# Side-chain substitutions in a minibinder against an ArsR family regulator

The target is an ArsR family transcriptional regulator from the TACK group.

Target sequence: MDEIEEIRKMFRMLMERMDKLESRYEEDRRIIETYKSLLNVYALILGRIANLERLARLFSSDLDRAIVKVLSDGEPRNISEITFEVKRLRGKASRRIIAERLRSLSQRGILERVEGKGKVYRLKQGLLREGFDQGIGGA

Starting binder sequence: MRKGRRLSEREKRLLKKAQKKFAKIVKKYEKAMKLLDEGKISFEEALKAAKKVFKELYELHEKTYEEYLKIQREEEEAAQ

The predicted pose of the binder on its target:
């Protein structure tokens, strides 16, 4: 069982136990509000863990994150354009290394290659709709 | 339909103590997420911190629940 599933089981156990305590003390408003506050905190942290695990799997390096940030508007760009923009974000960029990372990110299903103008890449559709770029902003 | 109950003084003390510890642990989480937002730690580092905090909160809850059950049992036996 992986660590994330173990944590989800822990959360389900907490919810069950909190429901029992809440039911017993319905008239004591302080304990009811404490339960709700705790459940909200647990749910927020669990949701953040799931998102961070997904992002950590998708991005093994700061360079990969910079590439995806450049492509986060959904516009296709060729390797030269991507290299130029990454250099603006990070101060350095090697076209050769960028090309290697683009191939890797495409194989991993993060980017897709667009037919037409040679080696052109864009962020894979669907990733934009899930707020994916918000997790990149801190890089 | 069953009406709720009032907390005993022992239960109130337990809950207040647990709330203080809970808040301290949540503060660790908030600090880690702020560092992530500022770009000072990686997604992997933030993930590790969040997992640790969740486990610490779970353990605090387990210990508090066990103490609550003990208090409940002792107070019910004293009332017989």
């Amino acid at each position: 069982m992986d660590e994330i599933e173990e944590i989800r089981k822990m959360f389900r156990m907490l919810m069950e136990r909190m429901d029992k305590l809440e039911s017993r003390y319905e008239e004591d408003r302080r304990i009811i509000e404490t339960y709700k506050s705790l459940l909200n905190v647990y749910a927020l942290i669990l949701g953040r863990i799931a998102n961070l695990e997904r992002l950590a799997r998708l991005f093994s390096s700061d360079l990969d994150r910079a590439i995806v940030k450049v492509l986060s508007d959904g516009e296709p760009r060729n390797i030269s354009e991507i290299t130029f923009e990454v250099k603006r974000l990070r101060g350095k960029a090697s076209r050769r290394i960028i090309a290697e990372r683009l191939r890797s990110l495409s194989q991993r299903g993060i980017l897709e290659r667009v037919e037409g103008k040679g080696k052109v890449y864009r962020l894979k559709q669907g990733l934009l709709r899930e707020g994916f770029d918000q997790g990149i902003g801190g890089a | 339909m069953r009406k709720g109950r009032r907390l005993s003084e022992r239960e109130k003390r337990l809950l207040k103590k647990a709330q203080k510890k809970f808040a301290k642990i949540v503060k660790k989480y908030e600090k880690a997420m702020k560092l992530l937002d500022e770009g000072k730690i990686s997604f992997e580092e933030a993930l590790k911190a969040a997992k640790k905090v969740f486990k610490e909160l779970y353990e605090l809850h387990e210990k508090t629940y066990e103490e609550y059950l003990k208090i409940q049992r002792e107070e019910e036996e004293a009332a017989q």

All structures and outcomes described here come from computation, not from experiment.

## Trial 1: Q72Y

Q72Y leaves predicted affinity about as it is. On the binder's second helix, tyrosine rests against target R24 just as glutamine does, while binder R5 loses its contacts with that arginine. The starting sequence remains the working design.

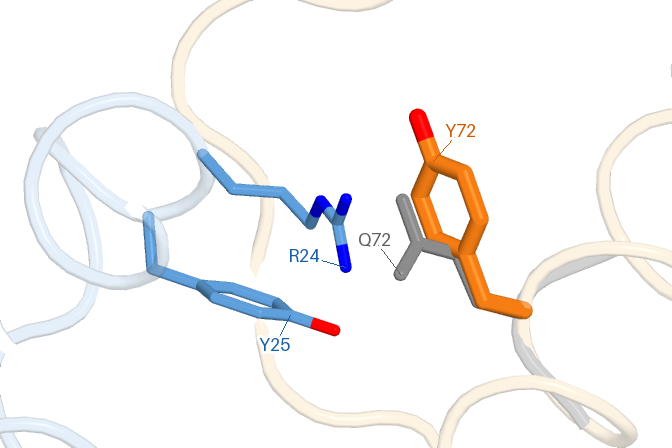
Q72Y near target R24 and Y25, with the old binder laid onto the new pose (old side chain gray, new orange, target residues blue). These views use one predicted model apiece and draw its polar contacts as dashes; only those that persist from model to model count as bonds in the text.

## Trial 2: K27E/A49V/Y68F

Predicted binding under K27E/A49V/Y68F is preserved. Binder positions 27 and 49 make no lasting contact with the target. On the second helix, F68 keeps the packing against target L21 and Y25 but loses tyrosine's hydrogen bonds to R24 and Y25. The ring may matter more than the hydroxyl, although Y68F is not isolated here. The set is not kept.

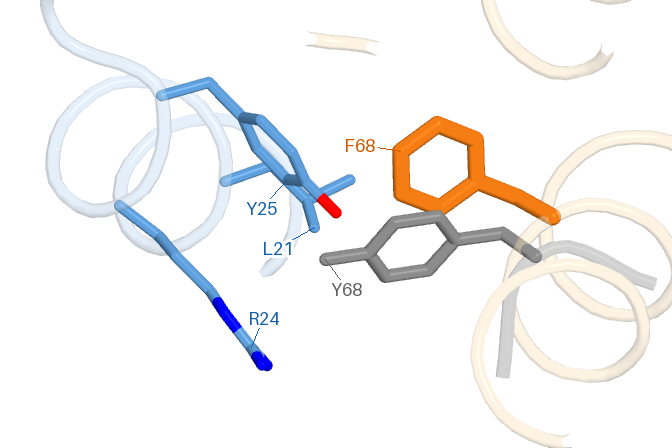
Y68F with target L21, R24 and Y25.

## Trial 3: Q72D

With Q72D, modelled binding is essentially unchanged relative to the working design. Aspartate replaces packing against target R24 with a salt bridge. Water competes strongly for charged groups, which may explain why the pairing brings no clear gain. The binder keeps Q72.

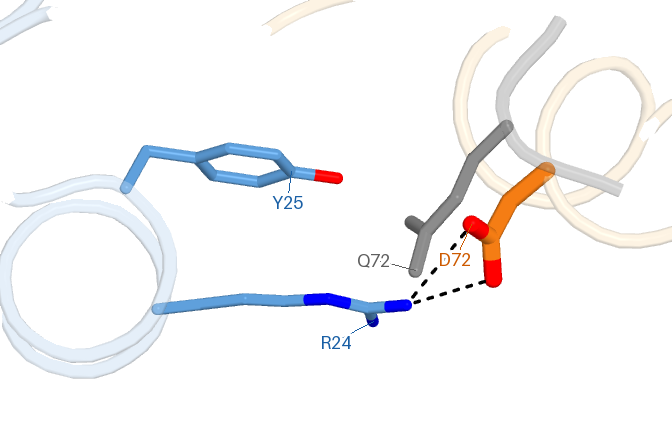
Q72D with target R24 and Y25.

## Trial 4: L57K

The L57K variant is predicted to bind worse than the working design. Binder L57, midway along the second helix, lies against target Y42. The variant has no reliable bound model, but a charge probably sits poorly in this nonpolar setting. Leucine stays.

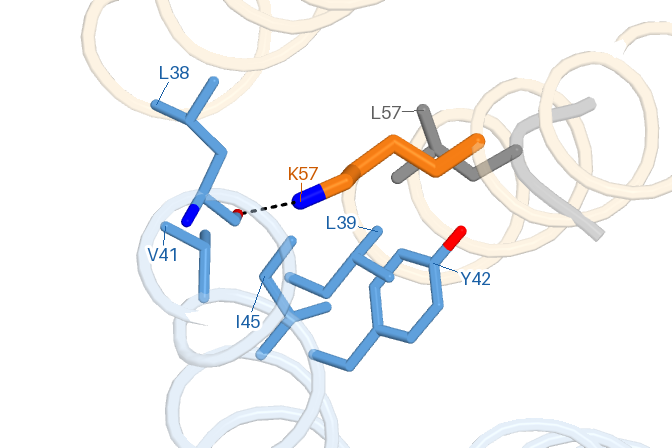
L57K with target L38, L39, V41, Y42 and I45.

## Trial 5: F22E

Introduced into this binder, F22E is a predicted setback for binding. F22, on the first helix, covers target L38, V41 and Y42. The variant's placement is uncertain, but trading a ring for a carboxylate against this hydrophobic patch is a plausible cost. F22E is discarded.

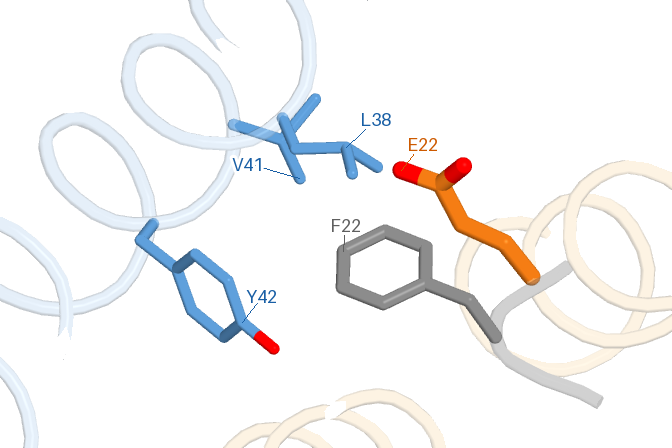
F22E with target L38, V41 and Y42.

## Trial 6: A50Y

A50Y weakens predicted affinity. On the binder's second helix, A50 reaches target I49 with only a methyl group, so there may be no room for tyrosine. No dependable pose is available to confirm this. Alanine is retained.

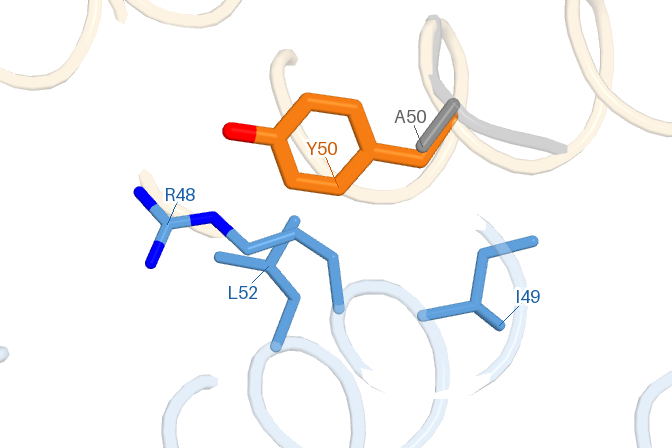
A50Y, laid onto the earlier design's pose, with target R48, I49 and L52.

## Trial 7: R2K/K3R/A46Q

Predicted binding under R2K/K3R/A46Q is severely impaired. Binder loop residues R2 and K3 have no stable target partner, and their replacements conserve charge. A46, on the second helix, touches target L52, making the larger, polar glutamine a natural suspect. However, it is not tested alone, and the variant cannot be placed reliably. None is kept.

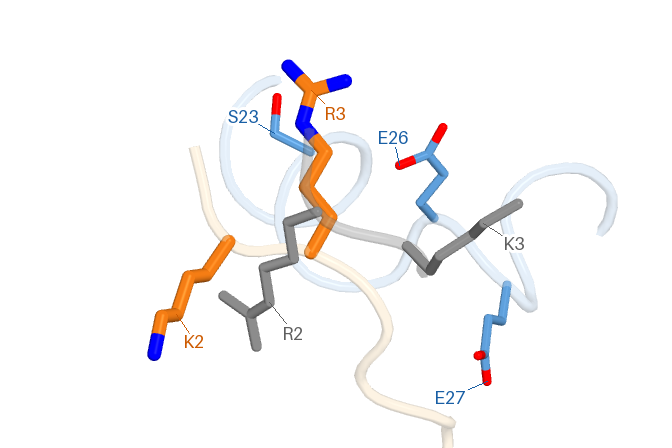
R2K and K3R with target S23, E26 and E27.

## Trial 8: R5D/M33Q/H61V

With R5D/M33Q/H61V, modelled binding deteriorates sharply. In the working design, loop residue R5 lies along target R24 and Y25, first-helix M33 meets target R48 and L52, and second-helix H61 meets target L14 and M18. Charge, polarity and shape thus change at separate sites, and the resulting pose is too uncertain to apportion blame. The set is dropped.

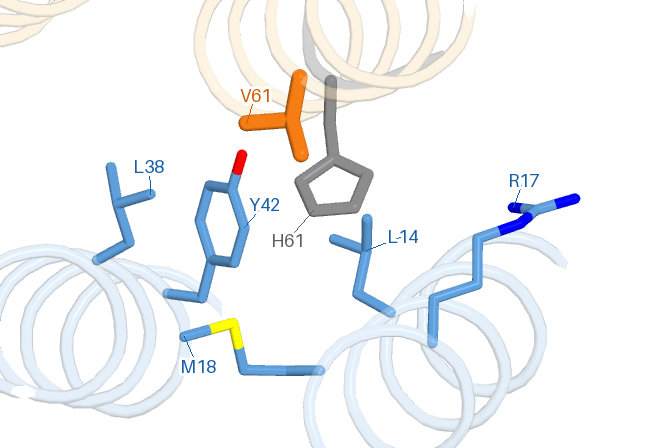
H61V with target L14, R17, M18, L38 and Y42.

## Trial 9: F22H

The F22H variant is predicted to bind better than the working design. Histidine touches the same target residues as phenylalanine (L38, V41 and Y42), so these contacts alone do not explain the gain. Elsewhere, binder R6 gains a salt bridge to target D28, and binder A18 and V26 reach target Y35 and V41, while some other packing is lost. The smaller ring may let the first helix settle differently. F22H joins the working design.

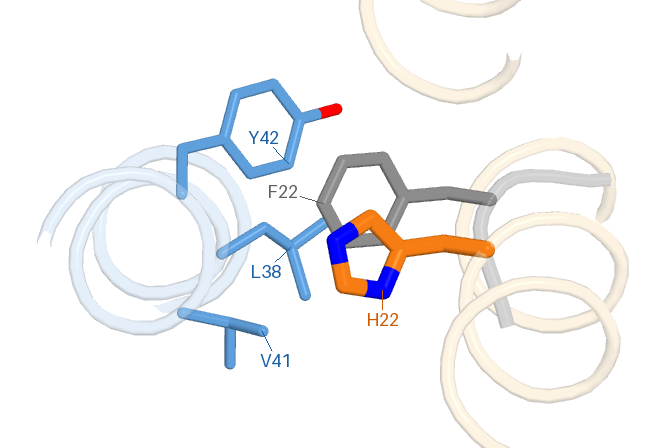
F22H with target L38, V41 and Y42.

## Trial 10: E11H

In this binder, E11H is a setback for predicted binding. Early in the first helix, both glutamate and histidine only graze target Y25. The cost may lie in the neighbouring loop, where binder R6 loses its salt bridge to target D28 and binder L7 leaves target I32. The working design is unchanged.

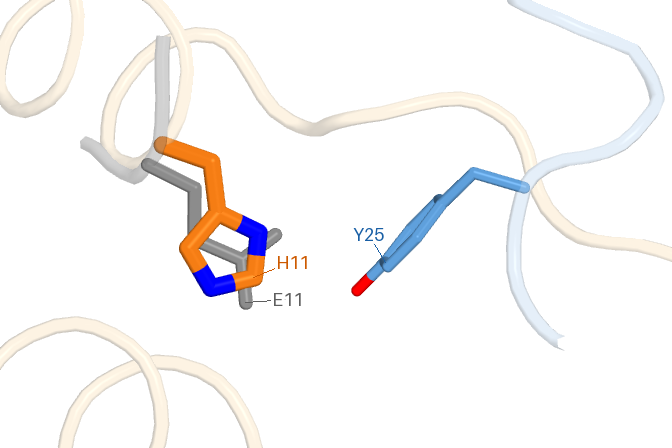
E11H with target Y25.

## Trial 11: Y65W

Y65W lowers predicted affinity. On the second helix, tryptophan keeps tyrosine's contact with target R17 and extends to L21. However, the salt bridge from binder R6 to target D28 disappears, as does packing against target I32 and Y35. The bulkier ring may gain local contact at the expense of the wider fit. Tyrosine stays.

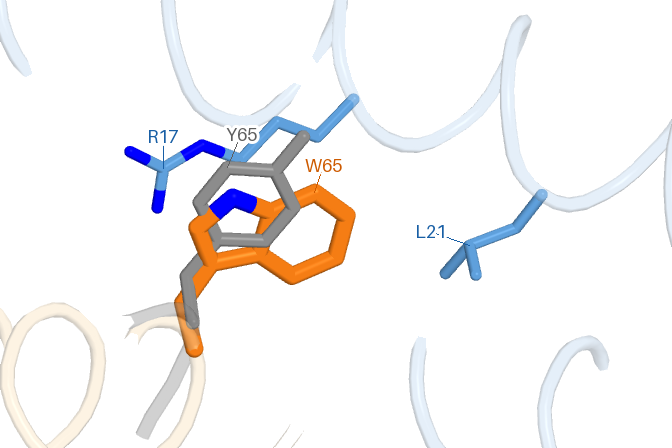
Y65W with target R17 and L21.

## Trial 12: R6L/H22L/Y58F

Computed binding under R6L/H22L/Y58F is greatly impaired. In the binder's loop, L6 cannot form arginine's salt bridge to target D28. Binder L22 keeps target L38 but loses V41 and Y42. On the second helix, F58 retains target M10 and L14, adding M13 and a backbone hydrogen bond to Y42. The losses plausibly outweigh the gains, but the individual effects cannot be separated. The set is discarded.

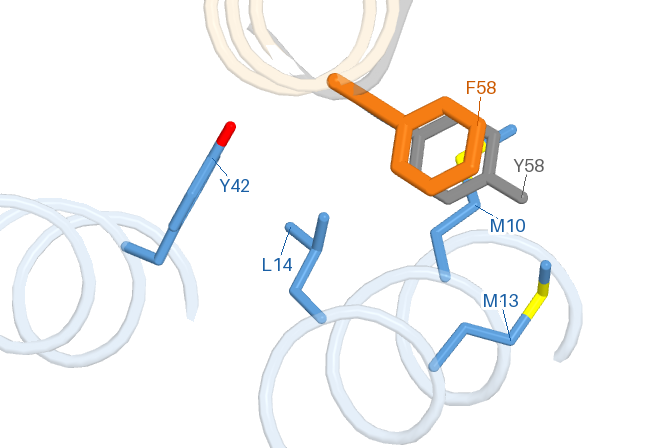
Y58F with target M10, M13, L14 and Y42.

## Trial 13: F43Y/E62Q/Y68F

With F43Y/E62Q/Y68F, predicted binding improves over the working design. All three lie on the binder's second helix. Y43 keeps a ring against target L55, A56 and F59, though contact with G135 is lost. Binder Q62 exchanges a salt bridge with target R17 for a hydrogen bond. Binder F68 still covers target L21 and Y25, without the hydrogen bond to Y25.

These contacts do not readily explain the gain, and no single substitution can take the credit. All three are carried forward.

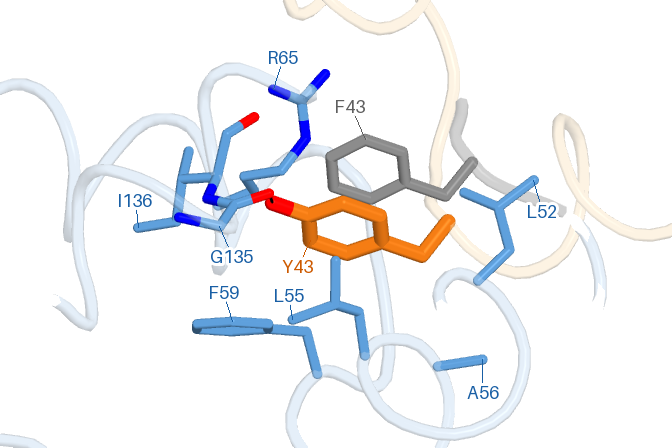
F43Y with target L52, L55, A56, F59, R65, G135 and I136.

## Trial 14: F54W

The F54W variant is expected to bind worse than the working design. F54, on the second helix, sits in a hydrophobic cluster that includes target I4, I7, F11, Y42, I45, L46 and I49. Tryptophan keeps most of these partners and hydrogen-bonds to the backbone of Y42, but loses I4. Binder K51, K55 and Y58 also lose packing against target I4 or I7, suggesting that the larger ring wedges its neighbours away. Phenylalanine stays.

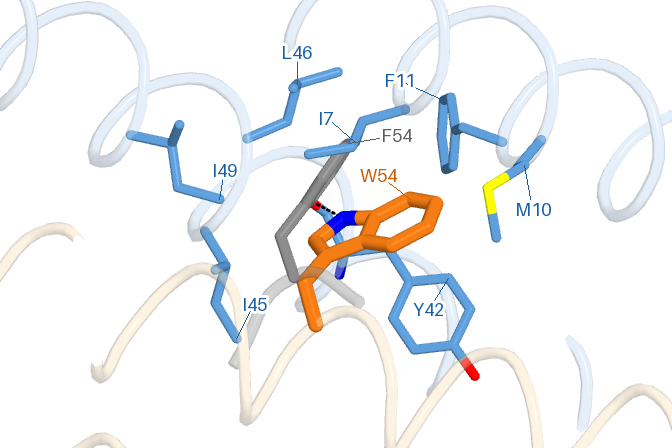
F54W with target I7, M10, F11, Y42, I45, L46 and I49.

## Trial 15: E11H

Introduced into the current working design, E11H is a predicted improvement for binding. Glutamate's hydrogen bond to target Y25 gives way to histidine packing against it, while binder A18 loses target Y35.

In trial 10, histidine hardly reaches Y25 and the outcome is the opposite. The backgrounds differ only by F43Y/E62Q/Y68F, which may position the two rings more favorably. A substitution's value can depend on the rest of the sequence. E11H is now kept.

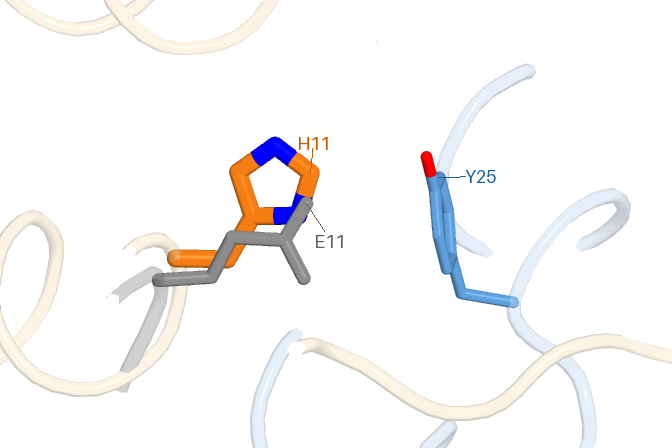
E11H beside target Y25.

## Trial 16: H22M

H22M greatly weakens predicted affinity. Methionine keeps histidine's contact with target L38 and adds Y35, so local contacts do not explain the drop. Farther away, binder H11, F54 and Y58 lose target Y25, I4 and I7, respectively. Taken with the other variants at position 22, this suggests that a compact, flat ring seats the binder better than an aliphatic or acidic chain. Histidine stays.

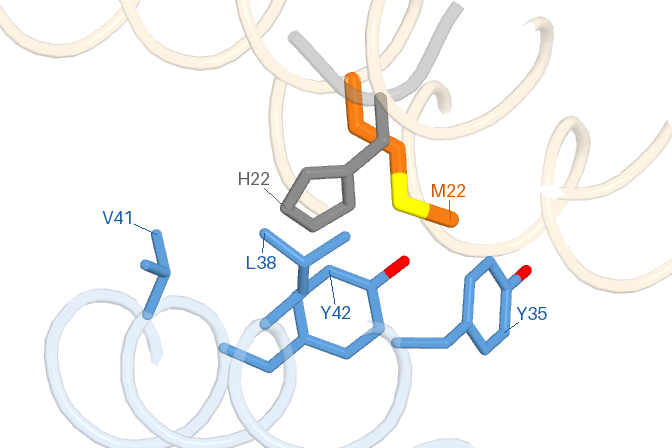
H22M with target Y35, L38, V41 and Y42.

## Trial 17: R5K

Predicted binding under R5K is preserved. This loop position keeps its backbone hydrogen bonds to target R24 and E27, and its packing against Y25. Lysine no longer rests on R24, though the like charges remain close. The retained contacts probably account for the tolerance. The working design keeps arginine.

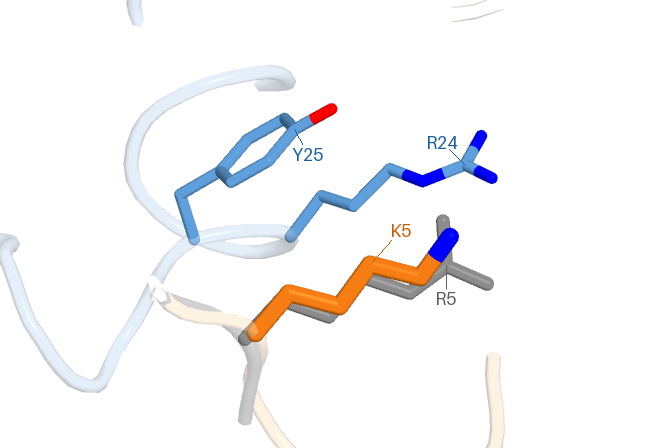
R5K with target R24 and Y25, the old binder laid onto the new pose.

## The resulting design and what the predictions favor

The best design carries E11H/F22H/F43Y/E62Q/Y68F and is predicted to bind far better than the start.

Final sequence: MRKGRRLSERHKRLLKKAQKKHAKIVKKYEKAMKLLDEGKISYEEALKAAKKVFKELYELHQKTYEEFLKIQREEEEAAQ

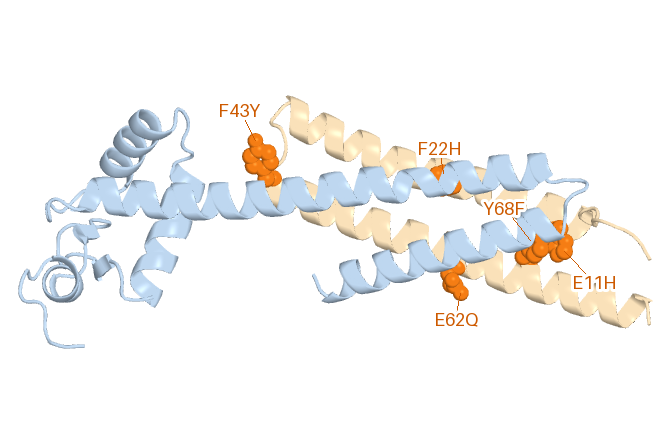
The final complex, target pale blue and binder pale orange, with side chains that differ from the start as orange spheres.

The predictions favor a closely fitted, largely hydrophobic face on the binder's second helix. Phenylalanine suits position 54, amid target I7, F11, Y42 and I49, and leucine is preferred to lysine at 57. Alanine suits position 50, and possibly 46. Rings at binder positions 43, 58, 65 and 68 extend this face.

On the first helix, the models favor histidine at 22, against target L38, and at 11, against target Y25, the latter only with F43Y/E62Q/Y68F present. Polar contacts flank the core: binder D37 pairs with target R48, and binder R6 with target E27 and D28. Losing the D28 bridge repeatedly accompanies weaker predicted binding, though it is never tested in isolation.

The predictions disfavor charges against the patch around target Y42, non-aromatic chains at binder position 22, and extra bulk at 50, 54 or 65. A new contact appears worthwhile only when the surrounding fit survives it.